# Sixteen Candidates Against an ArsR/SmtB Regulator: a Nanobody Walk-Through

The target is a metalloregulator ArsR/SmtB family transcription factor from Gammaproteobacteria.

Target sequence, numbered sequentially: MDQINFFKCLADETRFNIMMLVVINNEQCVCDLTEKLALSQPKISRHLALLRTSGMLQDRRQGQWVYYSLNPNLPAWCLEILSTLKNANIQSQNESIFAQINSYCE

Starting nanobody, also numbered sequentially: QVQLQESGGGLVQTGGSLRLSCKASGRLLSGDLLAWSRQAPGKQREFVASILWGDGFTYYSGSVKGRFTVSRDNAKETVYLQMNDLKPEDSAVYYCAAIESGSRSGSWGDVDYWGRGTQVTVSS

In silico complex, binder last:
């Protein structure tokens, strides 16, 4: 995995979010990604194809379902960066998720 | 469906320690995020600490980092909050919360489950 190509893969909001969901859940099917990201299946499938071809993800089929997980050939530095991004992403969201919620207009 | 039950609250002196427990009913998944929040009277609810169930990685608010420790027991499906060096401003109702793995847009959505809370009172 070339270092620049790795960051180019992540430099898209949809691909970044796909990668975070795969890292957090270990594996994701296409249907779950379309639901969780609220995007069309053709849009998700285009980004998944790019991530697979680049060597970020691998796929497996089980019946009519396609599942994506991290490519097992990713070097350790890639895995460390992805883990760091996952943890930073969760840390930045904790305040908005679990804190004061209803500044609901009354 | 997950139900959350907090326990371990009570009265403690300034500088003291207390350990809260949150028992989850139902099976937790690796992508589930479990958290502690707190609310003092007349104040907004605030984030305290959370833990990602699968890998056990922990997250803290700045106000409690270094004093509080969140942890988990996978076999008992229980999350703990060890509170050390307690101060009067830590007095609040402490709530356990959970978000199921499956939150939208690579970001965490709204909290799926809240516990009933347990009172912590720190006296001077």
């Amino acid at each position: 995995m070339d270092q620049i190509n790795f960051f180019k893969c992540l430099a898209d909001e949809t691909r970044f979010n796909i990668m975070m969901l795969v890292v957090i859940n270990n594996e994701q099917c296409v249907c779950d990604l379309t639901e969780k990201l609220a995007l069309s299946q053709p849009k998700i499938s285009r980004h998944l194809a790019l991530l697979r071809t680049s060597g970020m993800l691998q796929d497996r089929r089980q019946g009519q379902w396609v599942y994506y997980s991290l490519n097992p050939n990713l070097p350790a530095w890639c895995l460390e960066i992805l883990s760091t991004l996952k943890n930073a992403n969760i840390q930045s969201q904790n305040e908005s998720i679990f804190a004061q919620i209803n500044s609901y207009c009354e | 469906q997950v139900q959350l039950q907090e326990s371990g609250g009570g009265l403690v002196q300034t500088g003291g320690s207390l350990r809260l427990s949150c028992k989850a009913s139902g099976r937790l998944l690796s992508g589930d995020l479990l958290a502690w929040s707190r609310q003092a009277p007349g104040k907004q609810r605030e984030f305290v600490a959370s833990i990602l169930w699968g890998d056990g990685f922990t997250y803290y608010s700045g106000s409690v980092k270094g004093r509080f420790t969140v942890s988990r027991d996978n076999a008992k499906e229980t999350v703990y909050l060890q509170m050390n060096d307690l101060k009067p401003e830590d007095s609040a109702v402490y709530y356990c919360a959970a978000i199921e793995s499956g939150s939208r847009s690579g970001s965490w959505g709204d909290v799926d489950y809240w516990g009933r809370g347990t009172q912590v009172t720190v006296s001077s």

Every structure here is computed, and each effect described rests on how well a structure prediction model rates the interface, not on a measurement.

## G109D

The first candidate changed one CDR3 residue of the binder, G109, to aspartate. In the starting design this glycine sat near the target's I97 but made little contact with it. The swap was predicted to be strongly deleterious, so the starting design remained the incumbent. The model gave no reliable placement for the variant, leaving no new contacts to read. A likely reason is that aspartate brought bulk and negative charge to a spot near a nonpolar residue.

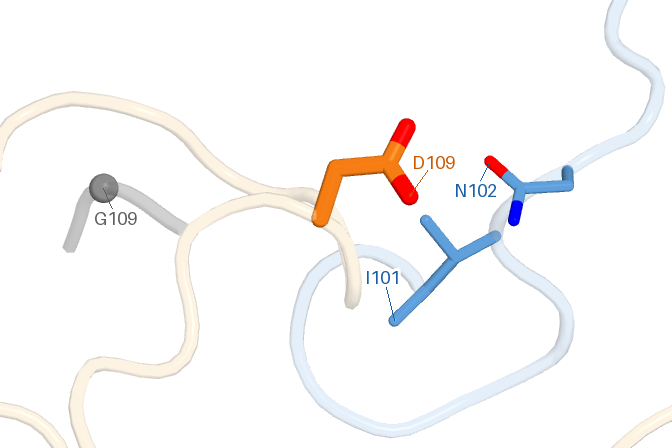
G109D laid onto the earlier design's pose, with the old side chain in gray, the new one in orange and target residues I101 and N102 in blue. Here and below, any dashes link polar atoms that lie close in one sampled model; the text follows the consensus of the predictions, so the two can differ.

## S50H, Y59D and G106N

This candidate combined two CDR2 swaps with one in CDR3. Binder S50 hydrogen-bonded to target N94. Y59 hydrogen-bonded to N87 and packed against N87, I90 and Q91. G106 lay close to several target residues, among them N17, M20 and N89, with only slight contact. Together the swaps were predicted to make binding far worse, and the incumbent stayed. No trustworthy pose emerged. Aspartate lacks tyrosine's aromatic surface, which may have hurt at position 59, but the three effects cannot be separated.

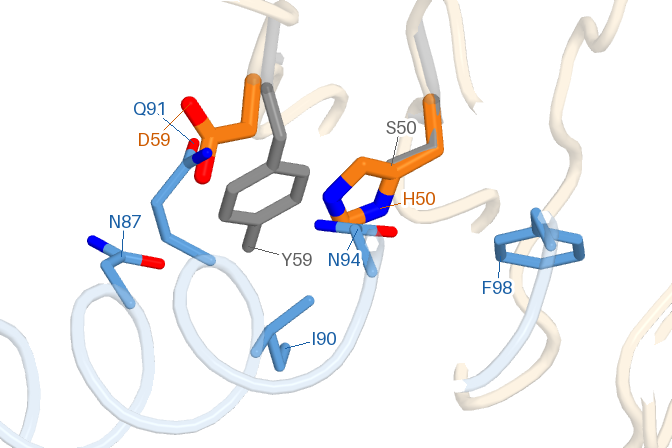
Y59D and S50H laid onto the earlier design's pose, with target residues N87, I90, Q91, N94 and F98.

## G31M

Here a CDR1 glycine, G31, became methionine. The glycine was near target residues I24 and N25 without gripping either. The modelled interface deteriorated sharply, and the incumbent was kept. Again the model could not place the variant with confidence. Methionine is nonpolar, which might seem to suit I24, but it is also much larger than glycine; probably this spot has little room for a long side chain.

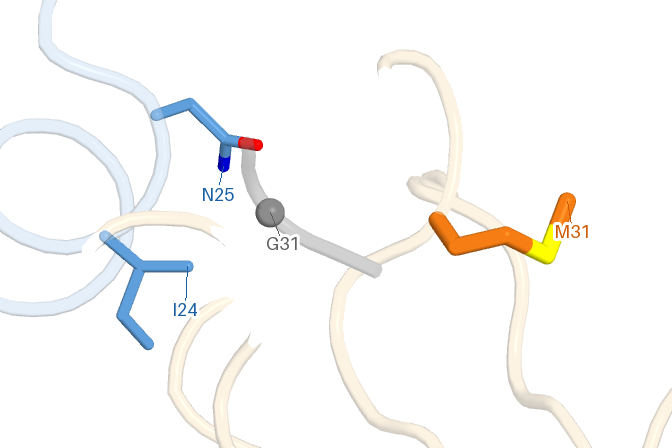
G31M laid onto the earlier design's pose, with target residues I24 and N25.

## Y59H

In this candidate Y59 in CDR2 was changed alone, to histidine. The tyrosine offered the target both a hydrogen bond, to N87, and an aromatic face packed on N87, I90 and Q91. Binding was predicted to be much worse, so the incumbent did not change. There was no dependable pose to show what histidine touched. Its ring is smaller and more polar than tyrosine's, which probably made it a poorer partner for I90.

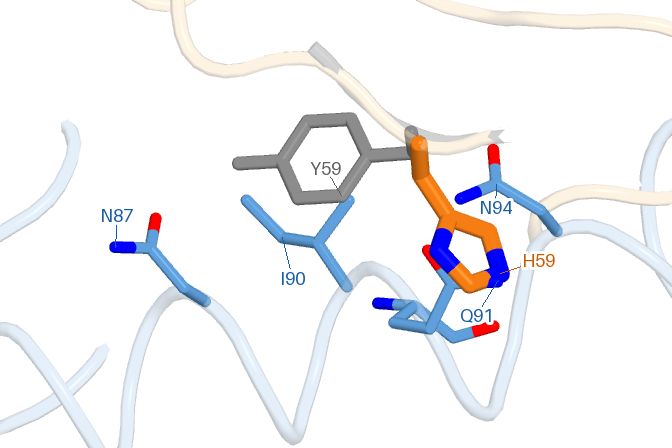
Y59H laid onto the earlier design's pose, with target residues N87, I90, Q91 and N94.

## L33W, Y59W and S101T

Three binder loops changed at once. L33 in CDR1 packed on target residues I90 and F98; Y59 in CDR2 made the N87 hydrogen bond and the packing already described; S101 in CDR3 was near N25 with little contact. The combination was predicted to be severely deleterious, and the incumbent held its place. The variant had no reliable pose. Tryptophan is aromatic and largely nonpolar, so excess size is a likelier problem than polarity, but this candidate cannot say which swap did the damage.

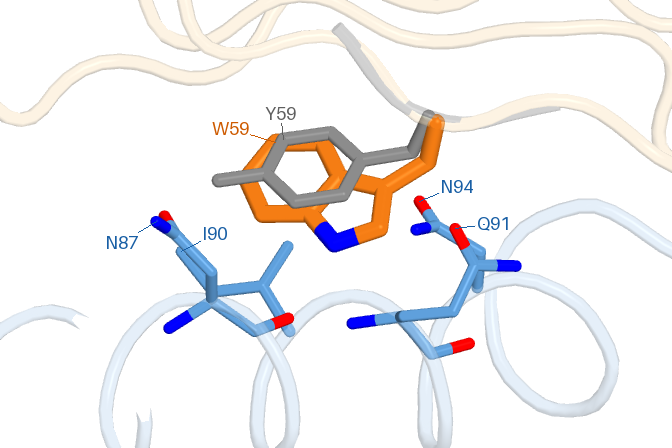
Y59W laid onto the earlier design's pose, with target residues N87, I90, Q91 and N94.

## D55H

D55, in CDR2, formed a salt bridge with the target's K86. This single swap put histidine in its place. The modelled interface became far worse, and the incumbent went on unchanged. No confident placement was obtained. The likely reason is charge: histidine, neutral or positively charged, cannot supply the negative partner that K86 had in aspartate.

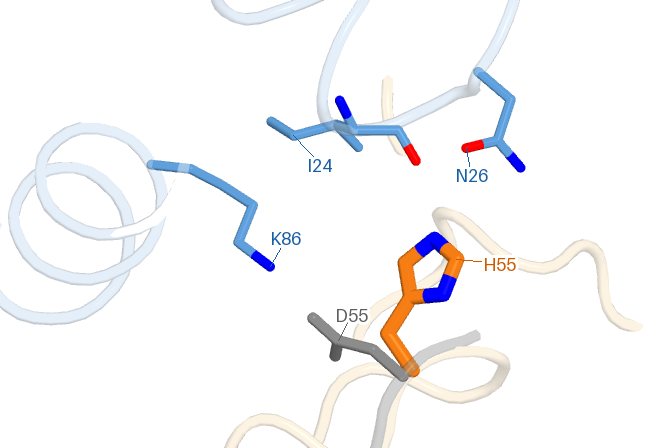
D55H laid onto the earlier design's pose, with target residues I24, N26 and K86.

## Y59L, R104D and S105Q

This candidate joined a CDR2 swap to two in CDR3. Y59 had its hydrogen bond to N87 and its packing on N87, I90 and Q91. R104 was near target K36 but hardly engaged it. S105 used its backbone to hydrogen-bond with N17 and K36. The set was predicted to bind far worse, leaving the incumbent in place. With no credible pose, the contacts could not assign blame. Leucine is nonpolar but lacks tyrosine's ring and hydroxyl, which may have contributed.

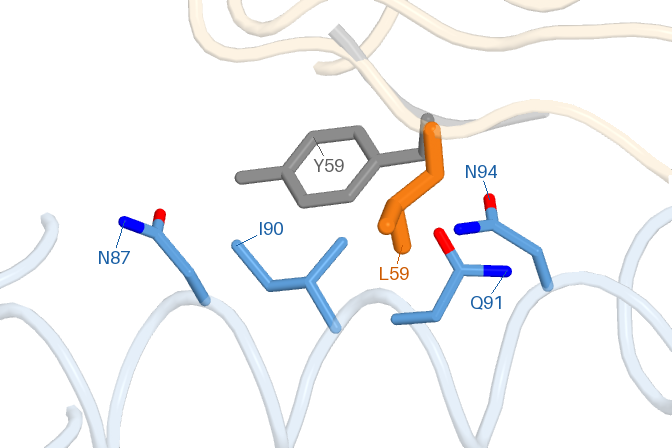
Y59L laid onto the earlier design's pose, with target residues N87, I90, Q91 and N94.

## L33W

The CDR1 swap L33W now appeared by itself. The leucine packed on target residues I90 and F98, both nonpolar. The prediction was strongly deleterious, and the incumbent survived. The model again settled on no reliable pose. Since tryptophan is also suited to nonpolar surroundings, its greater bulk is the likelier fault. This candidate shows that L33W alone was enough for a large predicted loss, though it does not clear the swaps that accompanied it earlier.

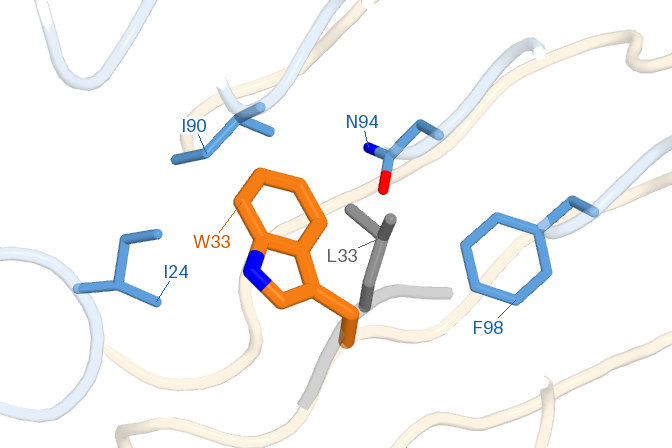
L33W, with target residues I24, I90, N94 and F98.

## S30K, Y59F and S103Y

One swap fell in each CDR. S30 in CDR1 lay near target residues I24, N25 and N26 without holding them. Y59 in CDR2 had its hydrogen bond to N87 and its packing on N87, I90 and Q91. S103 in CDR3 was close to L21 and K36 but made little of either. This candidate was predicted to bind better and became the new incumbent, carrying all three swaps forward.

K30 packed on N26. F59 kept all of tyrosine's packing but gave up the hydrogen bond. Y103 hydrogen-bonded to N17 and packed on N17, M20, L21, I24 and N89, while W108 lost its packing on Q93. The large aromatic surface gained at 103 is a plausible source of the improvement, but the swaps were not tested separately.

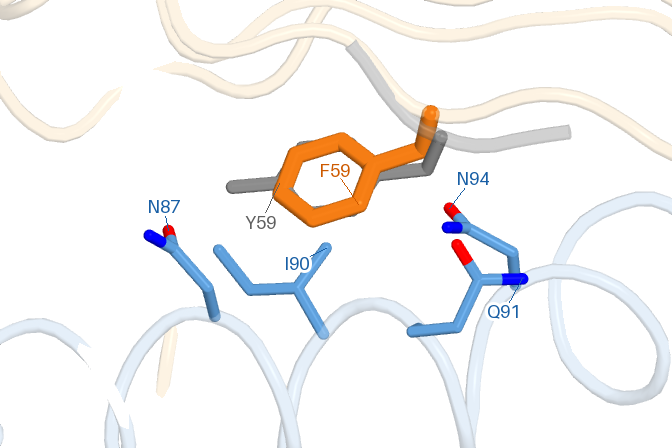
Y59F, with target residues N87, I90, Q91 and N94.

## G109D, revisited

The same CDR3 swap was applied to the new incumbent, where G109 still had only slight contact with target I97. The modelled interface again deteriorated badly, so the incumbent was retained. No confident pose was available here either. The new surroundings did not rescue aspartate, consistent with its charge and size being unsuited to this position.

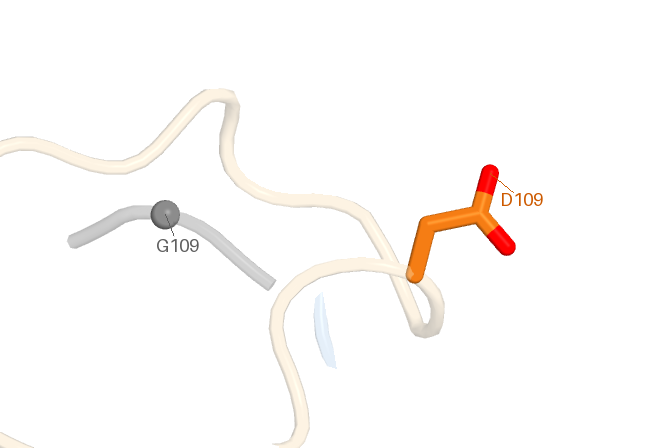
G109D laid onto the earlier design's pose, with no target residue close enough to be drawn.

## G102V, S107Y and G109D

All three swaps were in CDR3. G102 had no steady target contact, S107 was near Q93, and G109 was near I97. The candidate was predicted to be far worse, and the incumbent stayed.

This time the new contacts could be read. V102 packed on the target's I24 and I90, but Y107 and D109 found no lasting partner. Elsewhere, Y103 lost its hydrogen bond to and packing on N17, and W108 lost its packing on I24. G109D had already been deleterious alone, so it is a likely contributor; what the other two did remains unresolved.

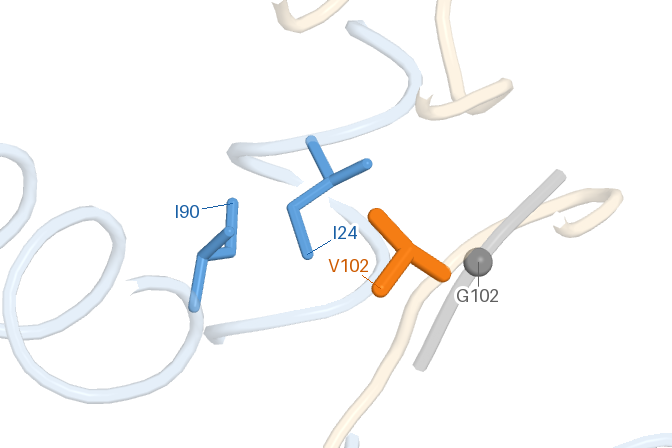
G102V, with target residues I24 and I90.

## E100Q

E100, in CDR3, had no steady contact with the target. Its swap to glutamine removed a negative charge while keeping a similar size. The candidate was predicted to be beneficial and became the incumbent. Q100 itself still touched nothing steadily. L52 gained packing on I90, whereas Y103 lost its packing on N17 but kept the hydrogen bond. These mixed, indirect changes do not clearly explain the gain.

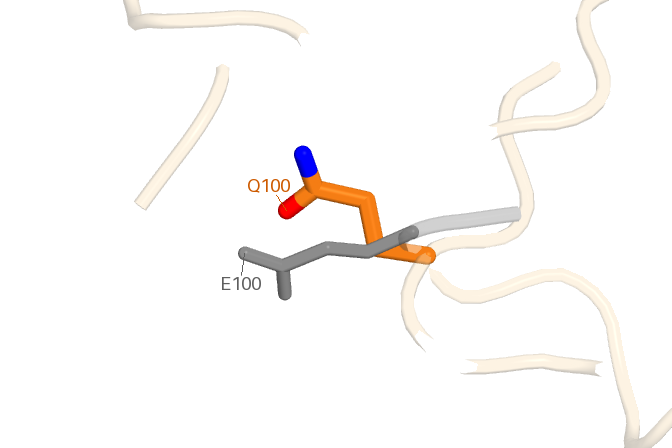
E100Q, with no target residue close enough to be drawn.

## Y103L

Y103 in CDR3 now hydrogen-bonded to target N17 and packed on M20, L21, I24 and N89. This candidate replaced it with leucine. Binding was predicted to be much worse, and the incumbent was not displaced. L103 still packed on M20, L21 and I24, but the bond to N17 and the packing on N89 were gone. G106 also lost backbone hydrogen bonds to N17 and N89, while W108 regained packing on Q93. Leucine can fill nonpolar space but has no polar group to bond with N17, a probable part of the loss.

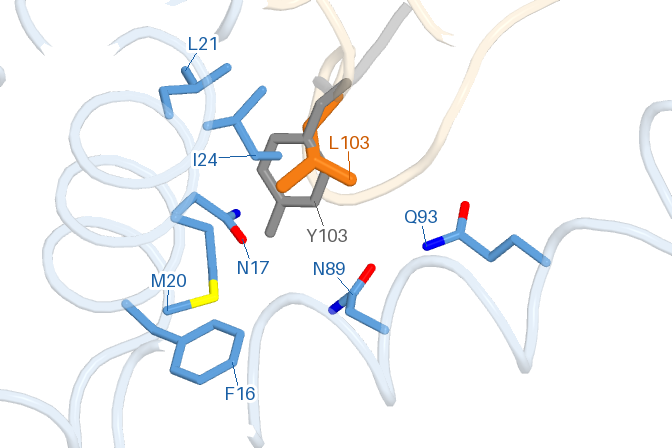
Y103L, with target residues F16, N17, M20, L21, I24, N89 and Q93.

## L52I, F57K and Y103W

Two CDR2 swaps joined one in CDR3. L52 packed on the target's K86 and I90, F57 packed on N87, and Y103 had the contacts just described for the incumbent. The modelled interface was far poorer with all three, so none was carried forward. No dependable pose was found. Lysine at 57 replaced an aromatic ring with a flexible positive charge, a possible handicap, but the combination does not reveal which swap mattered most.

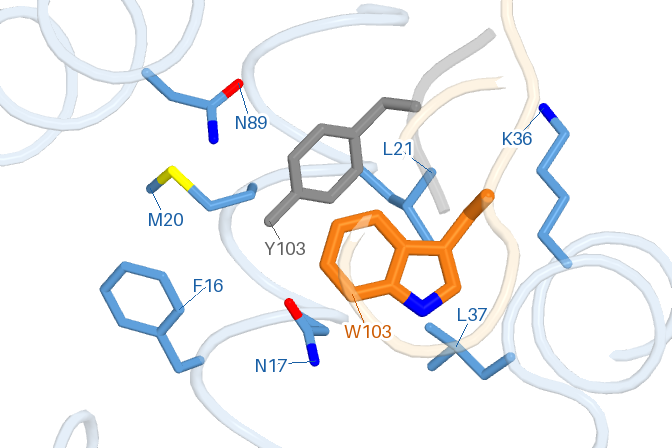
Y103W laid onto the earlier design's pose, with target residues F16, N17, M20, L21, K36, L37 and N89.

## S101E

S101, in CDR3, had no steady target contact in the incumbent. The swap to glutamate was predicted to improve binding, and this candidate became the incumbent. E101 formed a salt bridge with target K36, although V111 lost its packing on I97. The opposite charges of glutamate and lysine offer a simple likely reason for the gain.

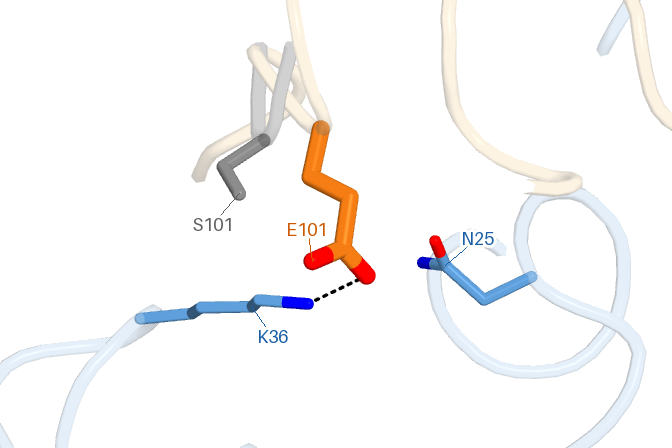
S101E, with target residues N25 and K36.

## G31S, F59L and W108L

This candidate changed one residue in each CDR. G31 was near target I24 and N25 with little contact. F59 packed on N87, I90 and Q91. W108 packed on I24, I90 and I97, hydrogen-bonded to N89, and made a backbone hydrogen bond to Q93. The result was predicted to be far worse, and the incumbent stood. No reliable pose was found. Two aromatic side chains were lost together, which probably cost packing surface, but the share of each swap is unknown.

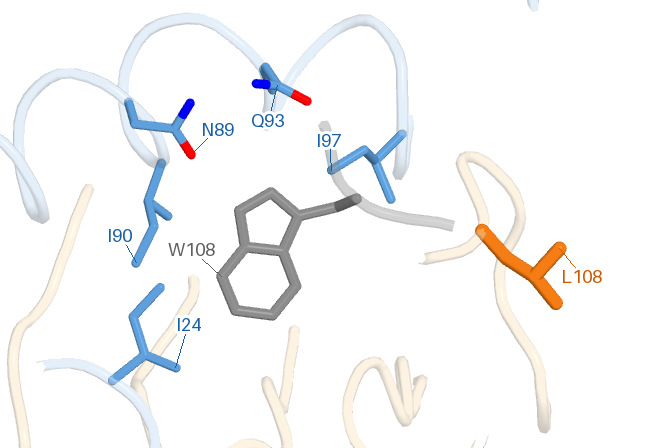
W108L laid onto the earlier design's pose, with target residues I24, N89, I90, Q93 and I97.

## The overall best

The best design was the S101E candidate, which carried S30K, Y59F, S103Y, E100Q and S101E. It was predicted to bind far better than the starting design.

Final nanobody: QVQLQESGGGLVQTGGSLRLSCKASGRLLKGDLLAWSRQAPGKQREFVASILWGDGFTFYSGSVKGRFTVSRDNAKETVYLQMNDLKPEDSAVYYCAAIQEGYRSGSWGDVDYWGRGTQVTVSS

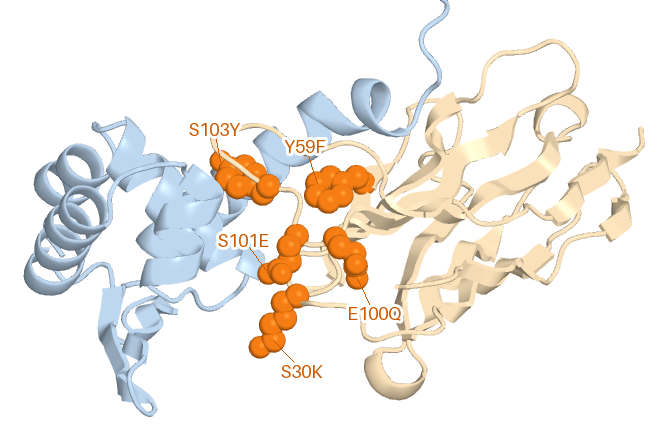
The whole final complex, with the target in pale blue, the binder in pale orange and the side chains that differ from the start as orange spheres.

## What this target wants from a binder

The predictions favor nonpolar and aromatic side chains over the target's I24, I90, I97 and F98. In the final model, L33, F59, I99 and W108 do much of this work. Size matters too: leucine suited position 33, while tryptophan there was deleterious on its own. At 59, phenylalanine appeared in an improved combination and histidine failed alone; the verdicts on aspartate, leucine and tryptophan are less certain because other swaps came with them.

Position 103 favors tyrosine, which combines nonpolar packing with a hydrogen bond to N17. Leucine kept much of the packing and still fared far worse; tryptophan was tested only in company.

Negative charge is best placed opposite the target's lysines: D55 with K86, and E101 with K36. Histidine at 55 is to be avoided. Charge is not welcome everywhere, since aspartate at 109 was deleterious in both single tests. Glycine is the safer choice there and at 31, where methionine did badly alone and serine was seen only within a losing combination.

Some lessons remain open. The benefit of glutamine at 100 has no clear contact-based explanation, and the separate value of lysine at 30 was never isolated.